User: The target is a metal-binding protein from Pseudomonadota, possibly a single domain of it.

Target sequence: MRRPLLALALGLGLAGVAAAESATLTVHKDPNCGCCGAWVEHMTAAGFRVEVRNTHDLVSVKQAHGVPRGLASCHTAVIEGHVIEGHVPAEDVRRFLAEARSGEGLAVPGMPVGSPGMEVPGHGTDDYQVVRFRAGESGGEVYSRHP

Starting minibinder, 68 residues long: MTKQEIVDEFLQLAAMRSKEVIGSVLEVLKKASEEYGVSEEDAEEIYKLWWEDKDLEAAINKLEEALA

Predicted structure:
């Protein structure tokens, strides 16, 4: 029977491969950080599998992952071995992961108003940049500009 | 607090770049002055680099220099 054989091969192969390739975004944040939690919601809504690790010692987490001190923000996330520092838009993260080299990460320094998780009604959006960096090195280069 | 603990506390607070943490950042700079003799002039420069110039790396570098 042509149709039963085709349905079995397509259904099992496609479903299994897609599910096995999903990566987890591990987010380290202070338990009382509201904007960090709002960023977690942004990433979850965009389809990322998110795990939260609450900590009161983000400096140690940043040091262990080689986050440049000048690019630091209020939370530090890791996905597929890449650091995502701060309020990085999900579309930048997705695009970055498709092209990233080992040891690279993205950062949005600080907490710019209007970045994902920092939306303030009636206040618009600060100009901010997503910066691409190499772990353990200072500085980085502009990856995207926002708005 | 040790010198490294002062730098680490400064980084953790200053990375937020929020008006809500200004008081706490100033308290860390005050501790640096009281415990290690960081001058009022250096503390003021560190604050300006951080808050006015939006240059966290320069602010941290100046703090470390002042603590040395």
């Amino acid at each position: 029977m042509r149709r039963p054989l085709l349905a079995l091969a397509l259904g099992l192969g496609l479903a299994g491969v897609a599910a096995a390739e999903s990566a987890t975004l591990t987010v380290h944040k202070d338990p009382n950080c509201g904007c960090c939690g709002a960023w977690v919601e942004h990433m979850t809504a965009a389809g990322f599998r998110v795990e939260v690790r609450n900590t009161h010692d983000l400096v140690s987490v940043k040091q262990a992952h080689g986050v440049p001190r000048g690019l630091a923000s209020c939370h530090t996330a890791v996905i597929e071995g890449h650091v995502i520092e701060g309020h990085v838009p999900a579309e930048d993260v997705r695009r970055f992961l498709a092209e990233a080299r080992s040891g690279e990460g993205l950062a949005v320094p600080g907490m710019p108003v209007g970045s994902p998780g920092m939306e303030v009604p009636g206040h618009g959006t600060d100009d901010y940049q997503v910066v691409r960096f190499r772990a353990g090195e200072s500085g980085g280069e502009v990856y995207s500009r926002h708005p | 607090m040790t010198k490294q603990e002062i730098v680490d506390e400064f980084l953790q607070l200053a990375a937020m770049r929020s008006k809500e943490v200004i008081g706490s950042v100033l308290e860390v700079l005050k501790k640096a002055s009281e415990e290690y003799g960081v001058s009022e002039e250096d503390a003021e420069e560190i604050y300006k680099l951080w808050w006015e110039d939006k240059d966290l790396e320069a602010a941290i570098n100046k703090l470390e220099e002042a603590l040395a």

Where does this binder sit?

Advisor: It lies against a patch of helices and loops that includes the target's V59, R69, A72, S73 and M111. From the binder's first helix, D8 rests on V59, L11 on R69, A15 on A72 and S73, and M16 on M111. From its fourth helix, I60 leans on R69 and E64 forms a salt bridge with it. All these structures come from models, and every effect on binding is computed from them rather than measured. Each mutant is compared with the reference, meaning the best design so far.

User: Binder R17, in a loop, only grazes the target's G70, P109 and G110. Assess whether R to Y at position 17 damages binding.

Advisor: It does; predicted binding suffers. The mutant has no reliable placement on the target, so its contacts are unknown. Arginine's light contacts don't explain the loss, though its charge or flexibility may suit this loop better than a ring does. The starting design remains the reference.

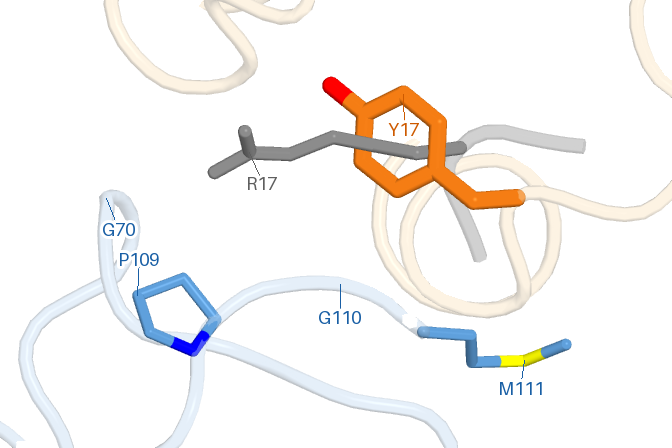
R to Y at position 17 near target G70, P109, G110 and M111, with the old side chain gray, the new one orange and target residues blue. The close-ups each come from a single predicted structure, whose polar contacts are dashed; the discussion ignores those that don't recur across predictions.

User: A15, in the binder's first helix, sits against the target's A72 and S73. Is binding preserved with A to L at position 15?

Advisor: No, it's predicted to be reduced, and no dependable bound arrangement emerges. Alanine's single methyl group lets a helix approach another surface closely. Leucine probably needs more room than this target loop leaves, so alanine stays.

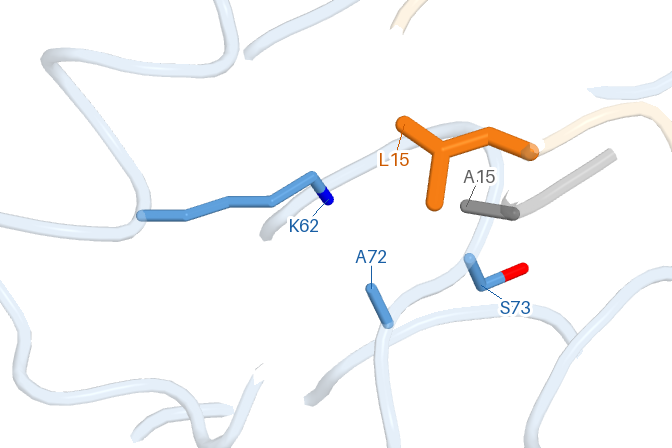
A to L at position 15, with target K62, A72 and S73.

User: Should I prioritize A to V at position 15, at that same contact with target A72 and S73, when choosing which binders to make?

Advisor: No, deprioritize it; computed binding falls, and the docking is uncertain. Valine is smaller than leucine, but it branches next to the backbone and is less comfortable in a helix. Together, the two mutants suggest a tight fit around alanine.

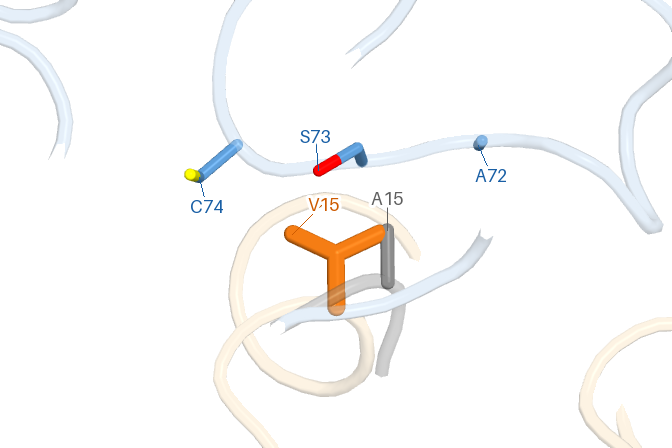
A to V at position 15, beside target A72, S73 and C74.

User: The binder's L11, also in the first helix, lies against target R69. Is binding preserved, improved, or reduced following L to E at position 11?

Advisor: Reduced, according to the prediction, with no well-defined complex. An acid near an arginine can look attractive, but arginine also offers a hydrocarbon stem and a flat face for packing. Glutamate may give up that packing while placing a charge where it is costly to bury. The reference is unchanged.

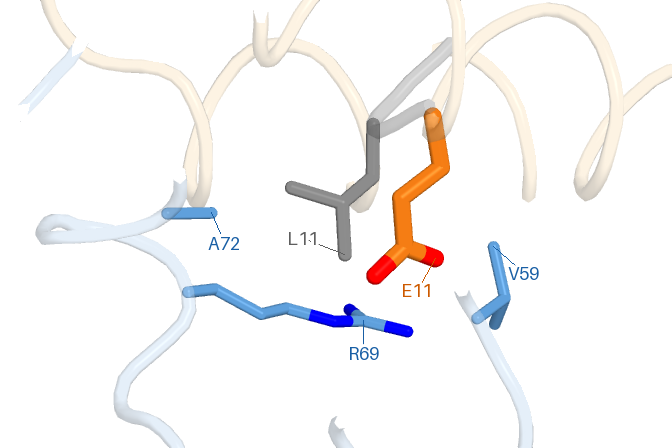
L to E at position 11, with target V59, R69 and A72.

User: M16 of the binder's first helix touches target M111. Would you expect M to A at position 16 to help the binder engage?

Advisor: No, it is expected to hinder engagement. The model cannot place this mutant with confidence. Two methionines can mould to each other in a flexible nonpolar contact, and alanine is probably too short to reach across. M16 is retained.

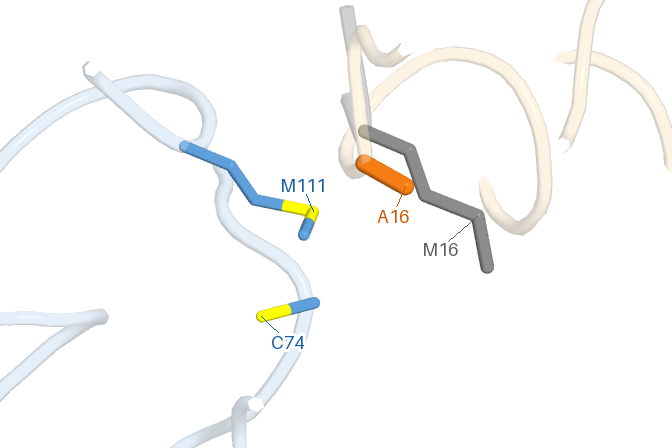
M to A at position 16, near target C74 and M111.

User: L56, in the binder's fourth helix, has only glancing contact with target R69, G70 and A72. Can you tell me how binding shifts, if at all, with L to F at position 56?

Advisor: It shifts downward in the prediction, and the bound position is unresolved. The rigid ring might crowd the interface or disturb the binder's own helices, but the contacts don't settle the cause. Leucine stays.

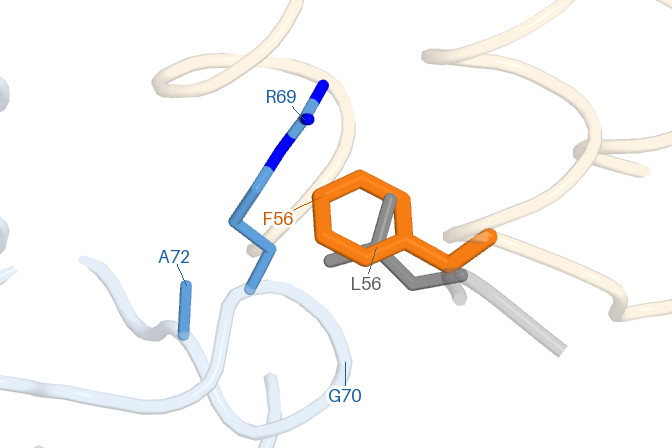
L to F at position 56, with target R69, G70 and A72.

User: Back to binder L11 and its contact with target R69. Assess whether L to M at position 11 damages binding.

Advisor: It does; modelled binding weakens, leaving no trustworthy geometry to inspect. Nonpolar character alone seems insufficient here. Methionine is slimmer and more flexible than leucine, and may give the arginine a less definite surface to rest on. The substitution is dropped.

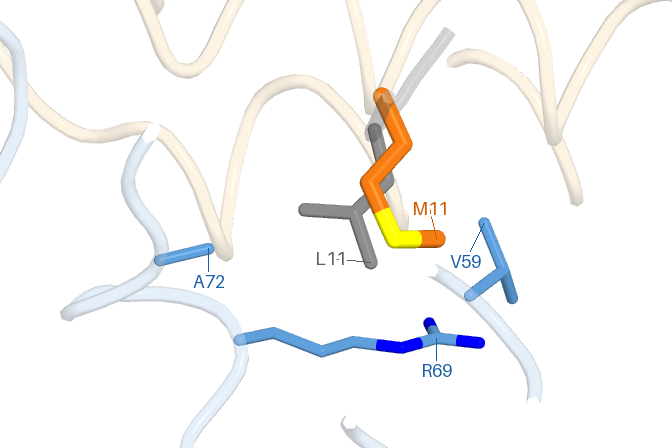
L to M at position 11, beside target V59, R69 and A72.

User: Y36, in the binder's second helix, makes no consistent contact with the target. Is binding preserved with Y to F at position 36?

Advisor: Yes, predicted binding is essentially preserved. Phenylalanine makes no lasting contact either, so removing the hydroxyl probably changes nothing the target encounters. With no clear gain, the reference keeps tyrosine.

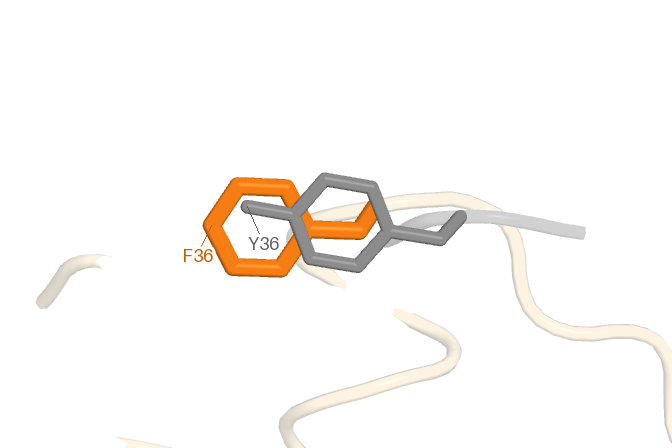
Y to F at position 36, with no target residue close enough to be drawn.

User: V7, in the binder's first helix, just brushes target R69. Should I prioritize V to W at position 7?

Advisor: No, expected binding falls. Tryptophan can stack against arginine, but there is no convincing complex to show that happening here. So large a ring may instead obstruct the neighbouring binder residues that meet R69. Valine remains.

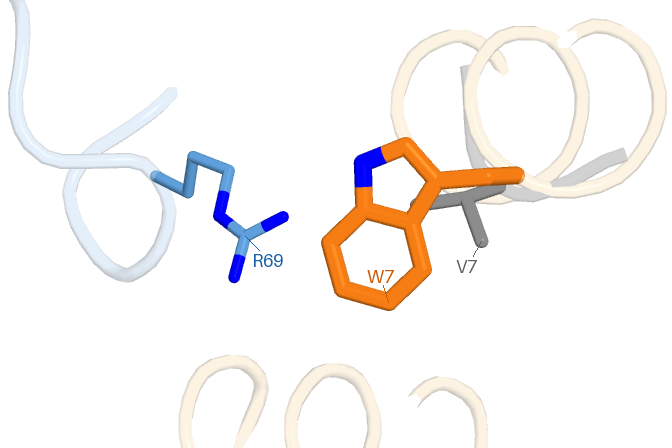
V to W at position 7, laid onto the earlier design's pose near target R69.

User: E57, in the binder's fourth helix, lightly touches target G70 and S138. Is binding preserved, improved, or reduced following E to R at position 57?

Advisor: Reduced in the model, which finds no secure placement. The substitution reverses a charge on the helix facing the target's R69, so repulsion between the arginines is a plausible cause. The starting design is still the reference.

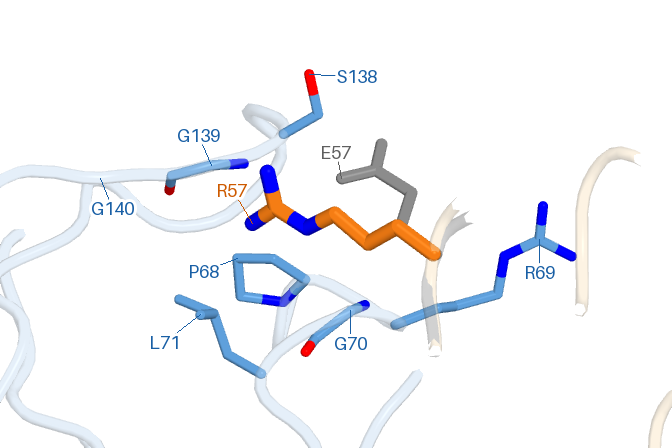
E to R at position 57, laid onto the earlier design's pose, with target residues including R69, G70 and S138.

User: Take binder L11 again, resting on target R69. Would you expect L to Y at position 11 to help engagement?

Advisor: Yes, it should help, and the predicted gain is large. Y11 keeps the contact with R69 and also reaches the target's V59 and A72. Elsewhere, binder E57 now settles against R69. The broad ring probably fills space that leucine leaves open, and an aromatic face suits arginine's flat, positively charged end. This mutant becomes the reference.

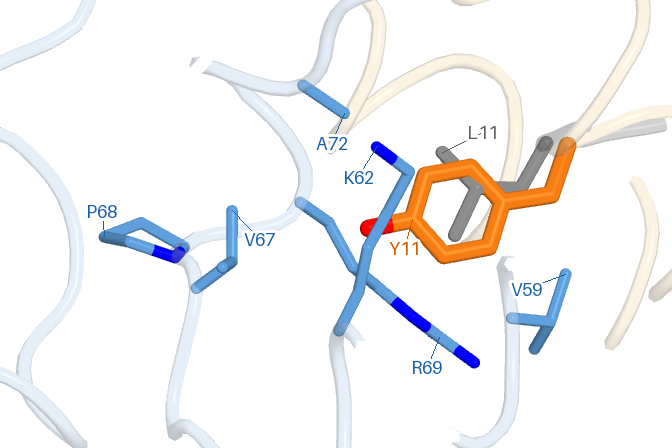
L to Y at position 11, among target V59, K62, V67, P68, R69 and A72.

User: E64, in the binder's fourth helix, forms a salt bridge with target R69. How does binding shift, if at all, with E to M at position 64?

Advisor: Computed binding shifts sharply downward, and the mutant lacks a credible docked structure. Methionine has similar reach but no negative charge, so losing the salt bridge is the likely cause. E64 is kept.

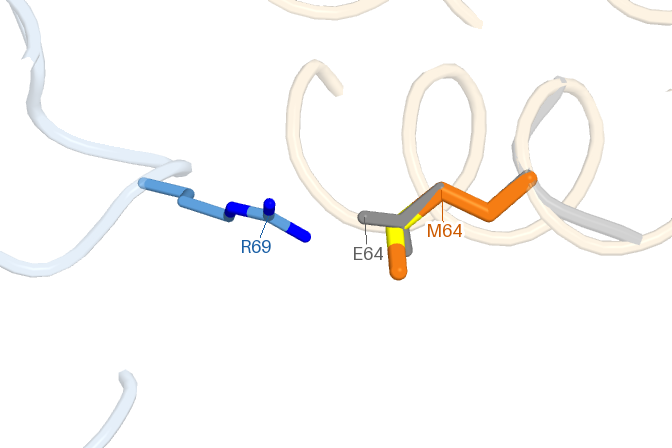
E to M at position 64, laid onto the earlier design's pose beside target R69.

User: Binder Y11 spans the target's V59, R69 and A72. Assess whether Y to D at position 11 damages binding.

Advisor: It does; predicted binding suffers badly, and no new contacts can be assigned reliably. Aspartate is short, charged and poorly suited to a helix. As with glutamate earlier, an acid here apparently cannot make up for lost packing, even with an arginine nearby. Tyrosine stays.

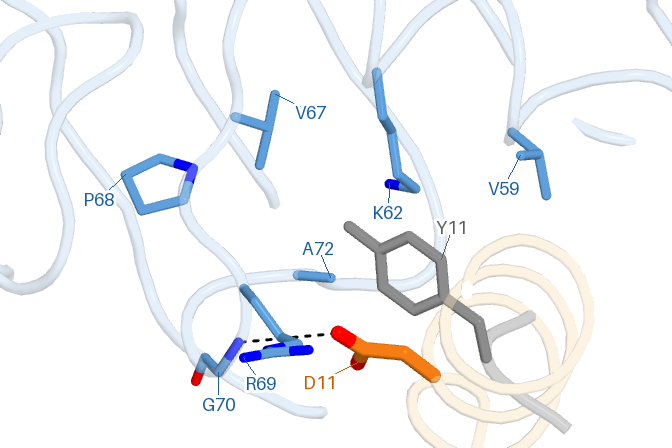
Y to D at position 11, with target residues including V59, K62, R69 and A72.

User: In the reference, the binder's loop residue R17 only skims target G110. Is binding preserved with R to F at position 17?

Advisor: No, it's greatly reduced in the prediction, and the binder's placement becomes uncertain. Both aromatic substitutions here lose ground, which that faint contact doesn't account for. An effect on the loop's shape or exposure to water is possible. The reference keeps arginine.

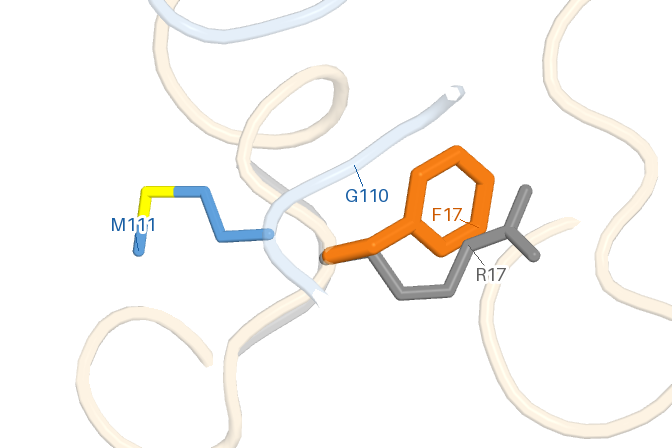
R to F at position 17, near target G110 and M111.

User: Should I prioritize Y to V at position 11, replacing the ring that meets target V59, R69 and A72?

Advisor: No, deprioritize it; modelled binding falls steeply, with no settled arrangement on the target. Valine is nonpolar but probably far too short to bridge those residues. This suggests again that size and shape matter here, and Y11 is carried forward.

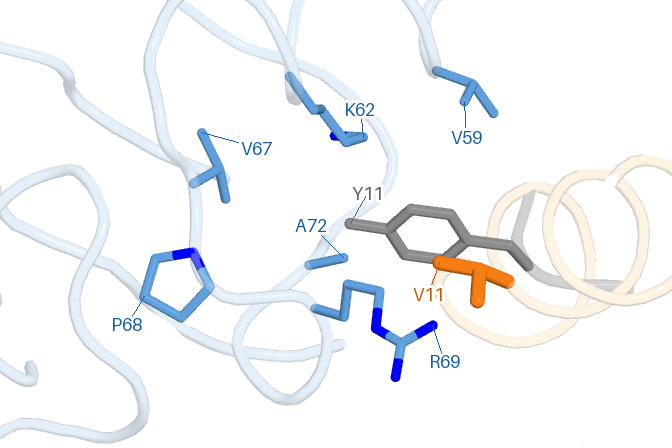
Y to V at position 11, among target V59, K62, V67, P68, R69 and A72.

User: I60, in the binder's fourth helix, leans on target R69. Is binding preserved, improved, or reduced following I to L at position 60?

Advisor: Improved, by the prediction. L60 still rests on R69, while binder Y11 gains contact with target K62 and binder E57 forms a salt bridge with R69. Leucine has the same atoms as isoleucine but branches farther from the backbone, which may let the surrounding side chains fit together better. This mutant becomes the reference.

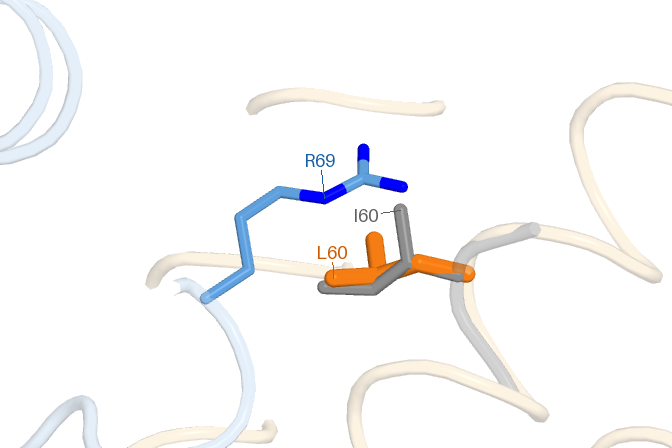
I to L at position 60, beside target R69.

User: Which design comes out best overall?

Advisor: The one combining L to Y at position 11 with I to L at position 60. It is predicted to bind far better than the starting design, and its interface is modelled with confidence.

Final sequence: MTKQEIVDEFYQLAAMRSKEVIGSVLEVLKKASEEYGVSEEDAEEIYKLWWEDKDLEAALNKLEEALA

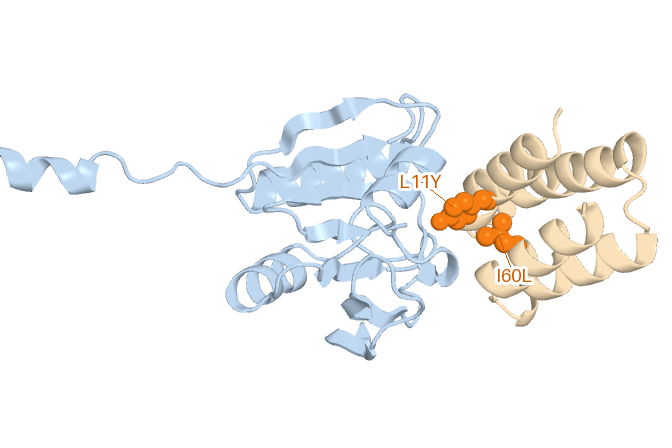
The whole final complex, with the target pale blue, the binder pale orange and the side chains that differ from the start as orange spheres.

User: What does this target want from a binder?

Advisor: The predictions favor surrounding the target's R69 with both packing and negative charge. On the binder, that means tyrosine at position 11, which also reaches target V59, K62 and A72, leucine at 60, and glutamates at 57 and 64 for salt bridges. Binder N61 adds a hydrogen bond to R69, binder Q12 hydrogen-bonds to the backbone of target H56 and L58, and binder D8 touches target V59, though no mutant tests those three positions.

Nearby, the predictions favor a small alanine at 15 against target A72 and S73, and a long nonpolar methionine at 16, which meets target C74 and M111 and shares a backbone hydrogen bond with M111. They disfavor acids, valine or methionine at 11, extra bulk at 15, shortening at 16, a positive charge at 57 and loss of the acid at 64. They also disfavor the aromatic substitutions tried at 7, 17 and 56, so a position that hardly contacts the target is not necessarily free to change.